Nanobody variants against a Chloroflexota flavin reductase like domain-containing protein

Target sequence: MPVSAEMLRQAMRNWTTGVSVVTSCANGVCHGMTVNSFTSVSLDPPLVTVTLNRNTRTQALVAQSGVFGVTILREGQEAISKRFAGHSTEAVDRLAGLETFHLVTGVPLLKDGLVALDCRVVYEYPLPNSVLYIAEVLAIQSGEPGQPLVYHNRTYHKLVR

Starting nanobody, numbered sequentially along the chain: QVQLVESGGGLVQAGGSLRLSCAASRRIDDDYVMAWFRQAPGKEREFVAKIWWIDGGTTYGDSVKGRFTISRDKGKNTVYLQMDSLKPEDTAVYYCAALRVGRSARYAEYYKYWGQGTQVTVSS

The predicted pose of the binder on its target:
């Protein structure tokens, strides 16, 4: 029997991840979304990947600008993660009221995460419902040392010791 | 080797419309991106629009979004650019280009297959 979407969703609940927020801008419009598809795929050249659903505003901005930022969240930032995890058709500005900064691409990066990565897309692969992006990391800024925000089985956790 | 031939350029008054066509000499495989670029005198080639051949997904350059529409007819091996609300700043040679899916479609330096271009002139 072929694997259903629900079977795969349930299986992937066993996979533990950190939590990141992907941000992008085009034409002065900026947006972001929480992702768990972020990973490192090469150190030299420095490449990372994210997969973004096509029905999201963030994916549209990445497609248009060719750049994105990644902020890896720290323990205690569950509210940030939830804020960027929703998909809303209303004109809700997820970035409003949050402190951000820029490195080289002009994309806003969230302050107070564990680390921020500023990225330029070098590969893009269309999938049926998403686009897989591979990007060169142009700049990195580390935040204060700390523990990660952890995601497992639809809930947030923290590392013990 | 794909040959690309643009047509439909010409002189048009500001506010007017033109439709460009780009015919490919061979069947375009689903793993291709087709794109339009333009080049005004003394400037670098500027990304205008792209379309994924497999599913018709599109992206537009900032200066043309909302005014231009890229489309395709797979049966005719043809990509189109509908240009509405034309401005004198749209005056350029328009190029059709093809790229196998992989590298980002917005950067002209990744494309190896280009048409010879068609002139669009928008008078004020």
């Amino acid at each position: 029997m072929p694997v259903s979407a629900e079977m795969l969703r349930q299986a992937m609940r066993n996979w533990t991840t950190g939590v990141s927020v992907v941000t992008s801008c085009a034409n002065g419009v900026c947006h972001g979304m929480t992702v768990n598809s972020f990973t490192s795929v090469s150190l030299d050249p420095p490449l990372v990947t994210v997969t973004l659903n096509r029905n999201t505003r963030t994916q549209a901005l990445v497609a248009q600008s060719g750049v994105f930022g990644v902020t890896i969240l720290r323990e205690g930032q569950e509210a940030i993660s939830k804020r960027f995890a929703g998909h809303s058709t209303e004109a809700v500005d997820r970035l409003a009221g949050l402190e951000t900064f820029h490195l080289v691409t002009g994309v806003p990066l969230l302050k107070d995460g564990l680390v921020a990565l500023d990225c330029r897309v070098v590969y893009e692969y269309p999938l049926p419902n998403s686009v897989l992006y591979i990007a060169e990391v142009l700049a990195i800024q580390s935040g204060e040392p700390g523990q990660p925000l952890v995601y497992h089985n639809r809930t947030y956790h923290k590392l013990v010791r | 080797q794909v040959q690309l031939v643009e047509s439909g350029g010409g002189l048009v008054q500001a506010g007017g419309s033109l439709r460009l066509s780009c015919a490919a000499s061979r069947r375009i495989d689903d793993d291709y991106v087709m794109a339009w670029f333009r080049q005004a005198p003394g400037k670098e080639r500027e990304f205008v629009a792209k379309i994924w051949w497999i599913d018709g997904g599109t992206t537009y350059g900032d200066s043309v979004k909302g005014r231009f529409t890229i489309s395709r007819d797979k049966g005719k091996n043809t990509v189109y650019l509908q240009m509405d609300s034309l401005k004198p700043e749209d005056t350029a040679v328009y190029y059709c280009a093809a790229l196998r899916v992989g590298r980002s479609a917005r950067y002209a330096e990744y494309y190896k297959y280009w048409g010879q271009g068609t002139q669009v002139t928008v008078s004020s």

All structures and binding effects described here are computed predictions, not laboratory measurements.

1. The binder with W52F+V101R+A105S is predicted to fall far short of the starting design, the initial reference, and has no reliable pose. In the reference, CDR2 residue W52 lies against target R54, E124, P126 and V131, while in CDR3, V101 meets target Y125 and P126 and the A105 backbone hydrogen-bonds to target E124. A smaller ring at 52 or a long, charged chain at 101 may spoil this packing, but the effects cannot be separated.

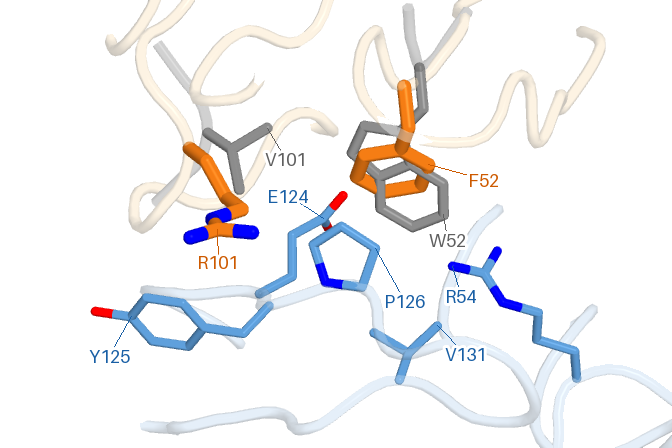
W52F and V101R near target R54, E124, Y125, P126 and V131, with old side chains gray, new ones orange and target residues blue. Dashes in these pictures mark polar contacts in a single prediction; a bond that most other predictions lack is treated as absent in the text.

2. With D55E+G102M+A105V, the binder is predicted to hold the target far more loosely, and its placement is uncertain. Binder D55 originally forms a salt bridge with target R54, and G102 pairs backbone to backbone with target E124. Glutamate keeps the charge but lengthens the reach, while methionine and valine may crowd a loop that runs close to the target strand.

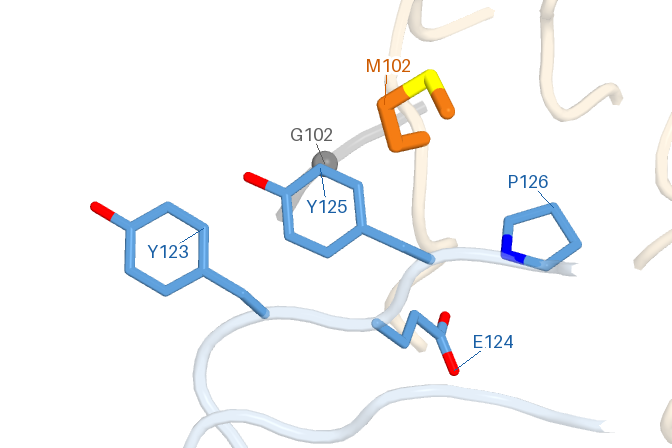
G102M, laid onto the earlier design's pose, with target Y123, E124, Y125 and P126.

3. Owing to V33T+S104V, the modelled complex strengthens, and this design becomes the reference. Binder position 33, in CDR1, makes no steady target contact either way. In CDR3, S104 touches target V122 and shares a backbone hydrogen bond with it; V104 gives up that bond but contacts target V121, V122 and Y123. A nonpolar side chain plausibly suits this hydrophobic stretch, although V33T may also contribute.

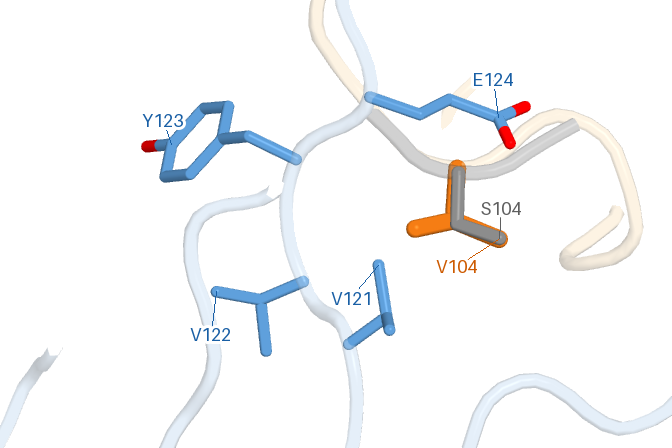
S104V beside target V121, V122, Y123 and E124.

4. After V101E+A105Y, predicted binding deteriorates sharply and no dependable pose emerges. Glutamate puts a charge where binder V101 rests on the rings of target Y125 and P126. Tyrosine adds considerable bulk where the binder backbone bonds to target E124. Either could disrupt the fit, and the reference stands.

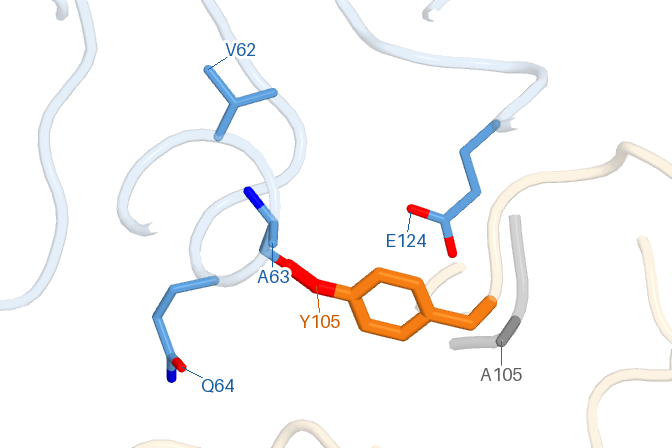
A105Y with target V62, A63, Q64 and E124.

5. D55S+R103I produces much looser predicted binding than the reference, with no settled orientation. Serine cannot reproduce the salt bridge from binder D55 to target R54. Isoleucine is shorter and more branched than binder R103, which lies along target Y123, and lacks the positive charge that can favor contact with an aromatic ring.

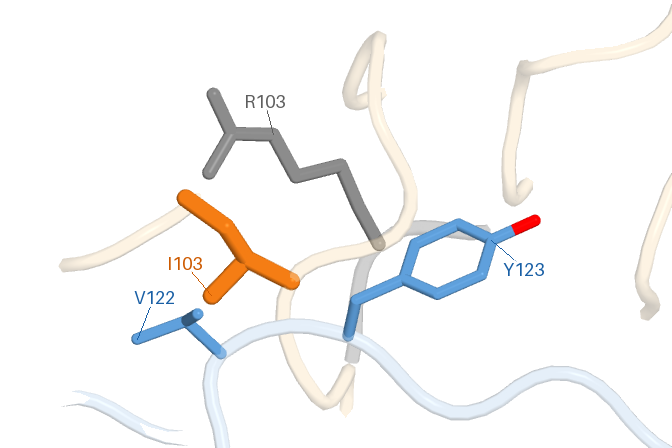
R103I near target V122 and Y123.

6. Against the reference, the W52F+V104S variant loses heavily on predicted affinity and cannot be placed reliably. Phenylalanine offers less surface than binder W52 to target R54, E124, P126 and V131, and serine removes the valine that covers target V121 to Y123. The starting design docks with S104, so suspicion falls on W52F, also present in design 1, though it is never tested alone.

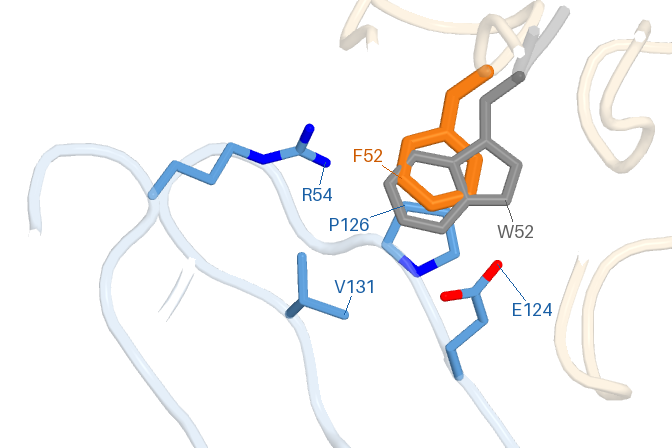
W52F among target R54, E124, P126 and V131.

7. The binder with K50R+T59F is predicted to underperform the reference by a wide margin, with no credible pose. Both positions lie in CDR2, where K50 has no steady target contact and T59 only grazes target A63 and Q64. These sparse contacts do not explain the result, although the larger side chains may lack room.

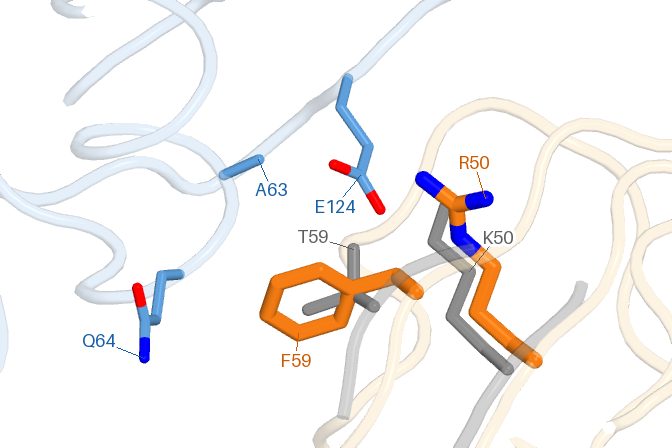
T59F and K50R with target A63, Q64 and E124.

8. With R103K+R106H, the binder is predicted to hold the target more loosely, so neither change is kept. Binder K103 still rests on target Y123. In the same loop, H106 hydrogen-bonds to the backbone of target A63, whereas R106 bonds to that of Q64. The pose survives, suggesting that lysine partly substitutes for arginine, but such similar contacts leave the decline unexplained.

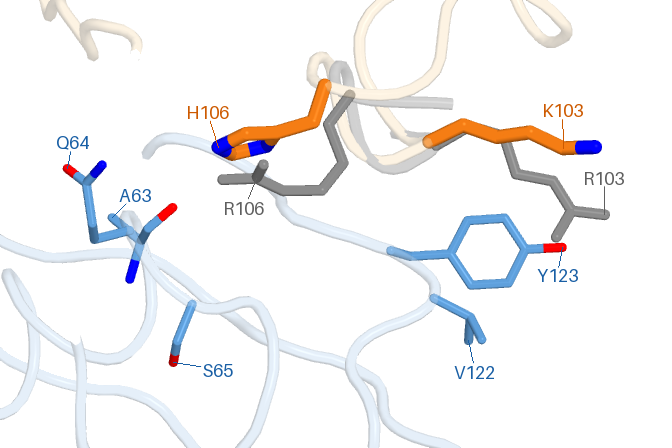
R103K and R106H with target A63, Q64, S65, V122 and Y123.

9. Owing to A105R+Y107W, the modelled complex weakens greatly and loses its defined arrangement. Binder A105 bonds to target E124 through its backbone, and Y107 only brushes target R120 and V121. Arginine could in principle pair with E124, yet every design that enlarges position 105 fares badly. Limited space is a plausible cause, though each of those designs carries other changes.

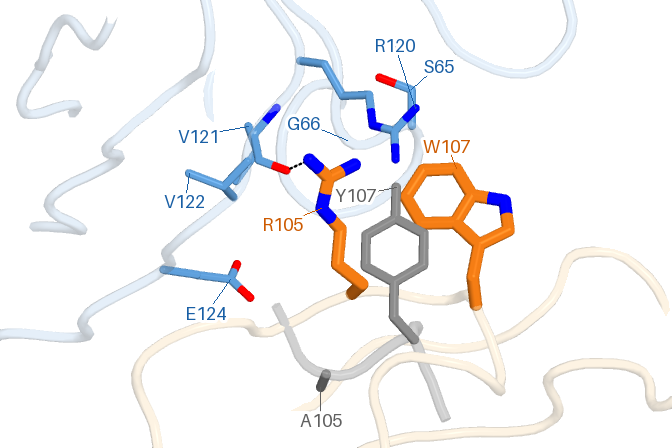
A105R and Y107W near target S65, G66, R120, V121, V122 and E124.

10. After G102L+R103L, predicted binding deteriorates severely, with no trustworthy pose. Leucine replaces both the binder glycine that pairs with the target E124 backbone and the arginine that lies on target Y123. Together with design 2, this suggests that the loop needs the compactness or flexibility of glycine, although losing arginine could also account for the result.

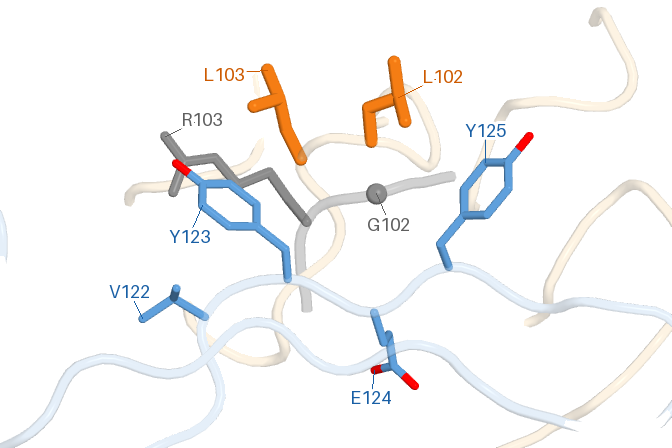
G102L and R103L along target V122, Y123, E124 and Y125.

11. T59I+R106A+Y107H produces looser predicted binding and is not retained. Binder I59 now packs against target A63, A106 touches target Q64 without the arginine's hydrogen bond, and H107 contacts target S65 and bonds to its backbone. Binder F47 and K50 also gain contacts, with target Q64 and A63 respectively. However, binder D62 loses its hydrogen bond to target Q64, and V101 leaves target Y125 and P126. The binder appears to shift toward the helix at the expense of more valuable packing by the strand.

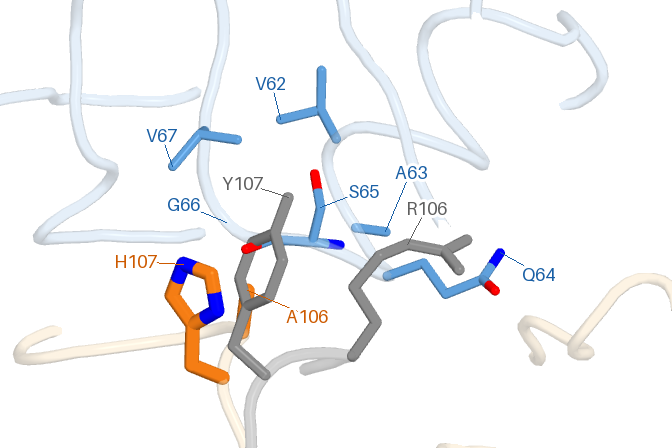
R106A and Y107H, with the old binder laid onto the new pose, near target V62, A63, Q64, S65, G66 and V67.

12. Against the reference, the T59S+R103S variant loses badly on predicted affinity, and its position is unresolved. Binder T59 has only glancing contact with target A63 and Q64, so removing its methyl group seems the milder change. Serine at binder position 103 is probably too short to cover target Y123.

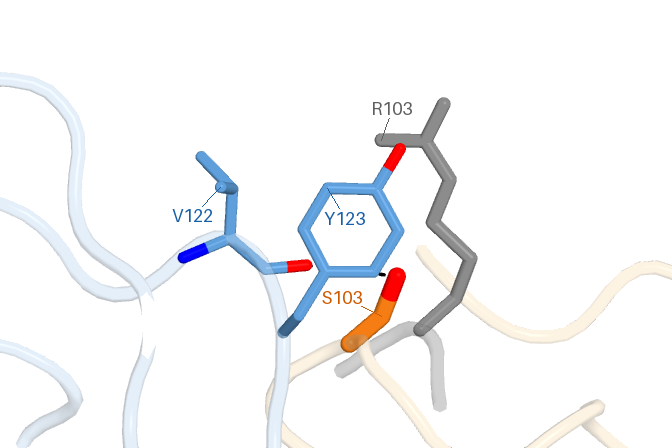
R103S beside target V122 and Y123.

13. The binder with R100P+V104A is predicted to outbind the reference and replaces it. Binder A104 gives up target Y123, keeps V121 and V122, and restores the backbone hydrogen bond with V122, perhaps because its small size allows a closer approach. Binder position 100 has no steady target contact before or after, though proline may stiffen CDR3. Elsewhere, binder K65 gains a hydrogen bond to target Q64, and R106 and Y107 reach target G66 and R120 respectively, while W52 loses touch with target R54.

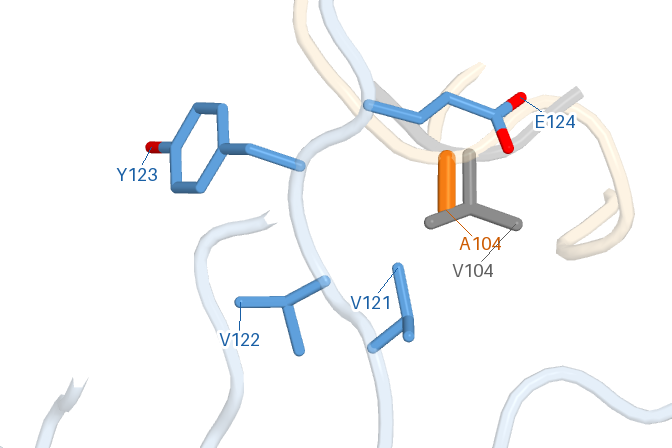
V104A with target V121, V122, Y123 and E124.

14. With L99K+A104P+R106L, the binder is predicted to hold the target more tightly, giving a new reference. Binder position 99 remains without steady target contact. P104 stays against target V121 and V122 but, having no backbone NH, forgoes the bond to V122; binder R103 now bonds to that residue's backbone. L106 trades the arginine's bonds to the target A63 and Q64 backbones, and its G66 contact, for packing on Q64 and S65.

Binder W52 regains target R54 and T59 settles against target Q64, while Y60 loses a bond to target Q64 and Y107 parts from target R120 and V121. Close packing and a stiffer loop may outweigh the lost hydrogen bonds, but no single change can be credited.

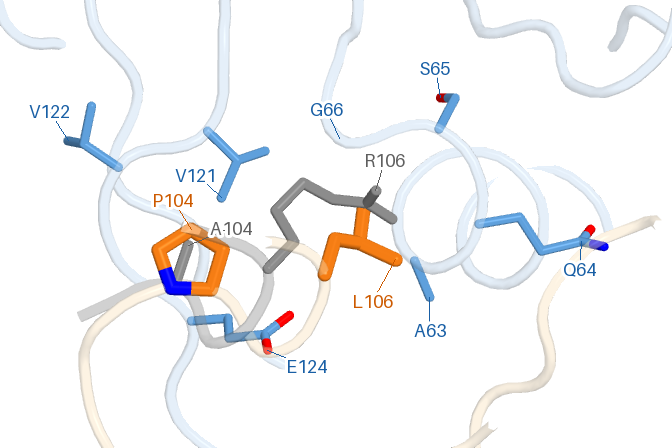
A104P and R106L with target A63, Q64, S65, G66, V121, V122 and E124.

15. Owing to R103M+L106Y, the modelled complex weakens drastically and has no convincing pose. Methionine is long, but it cannot replace the hydrogen bonds from binder R103 to target Y123 and the V122 backbone. Tyrosine may also be too bulky where binder L106 meets target Q64 and S65.

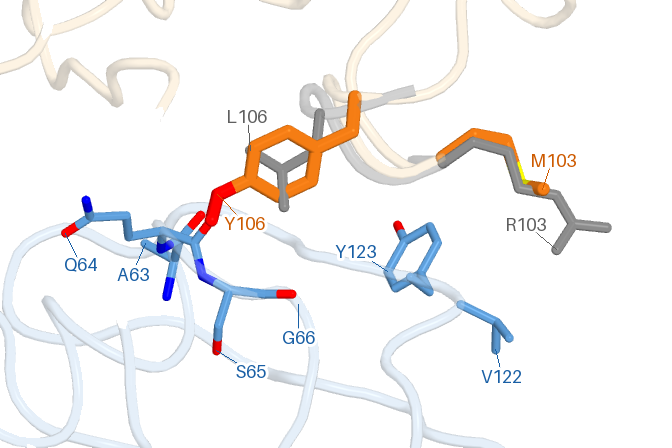
L106Y and R103M near target A63, Q64, S65, G66, V122 and Y123.

Design 14 is the best overall. It differs from the start by V33T+L99K+R100P+S104P+R106L and is predicted to bind far better, with a confidently modelled interface.

Final sequence: QVQLVESGGGLVQAGGSLRLSCAASRRIDDDYTMAWFRQAPGKEREFVAKIWWIDGGTTYGDSVKGRFTISRDKGKNTVYLQMDSLKPEDTAVYYCAAKPVGRPALYAEYYKYWGQGTQVTVSS

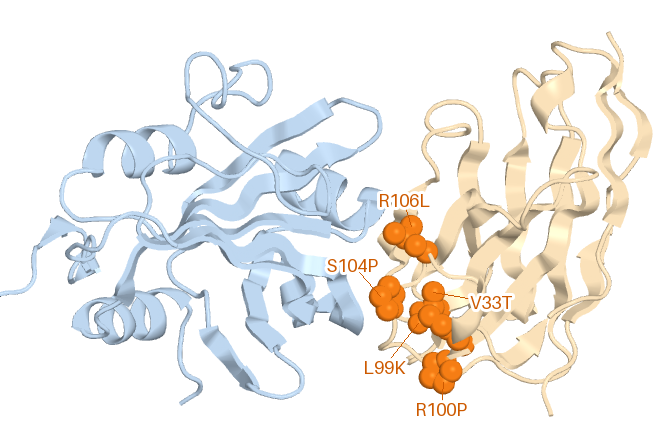
The whole final complex, with the target pale blue, the binder pale orange and side chains that differ from the start as orange spheres.

The predictions favor a CDR3 that fits closely along target V121 to P126. On the binder, this means nonpolar V101 against target Y125 and P126, compact G102 and A105 for backbone bonds to target E124, and R103 to cover and hydrogen-bond with target Y123. Position 104 does best with a modest nonpolar residue, such as proline, against target V121 and V122.

Around this core, the models favor the broad ring of binder W52 and the salt bridge from D55 to target R54. Binder T59 and L106 supply moderately sized side chains against the target helix at A63 to S65, and framework D62 rests on target N27.

The predictions discourage charge at binder position 101, added bulk at 102 or 105, uncharged residues at 103, a smaller ring at 52, and aromatic residues at 59 or 106. Because every design combines changes, these preferences remain inferences.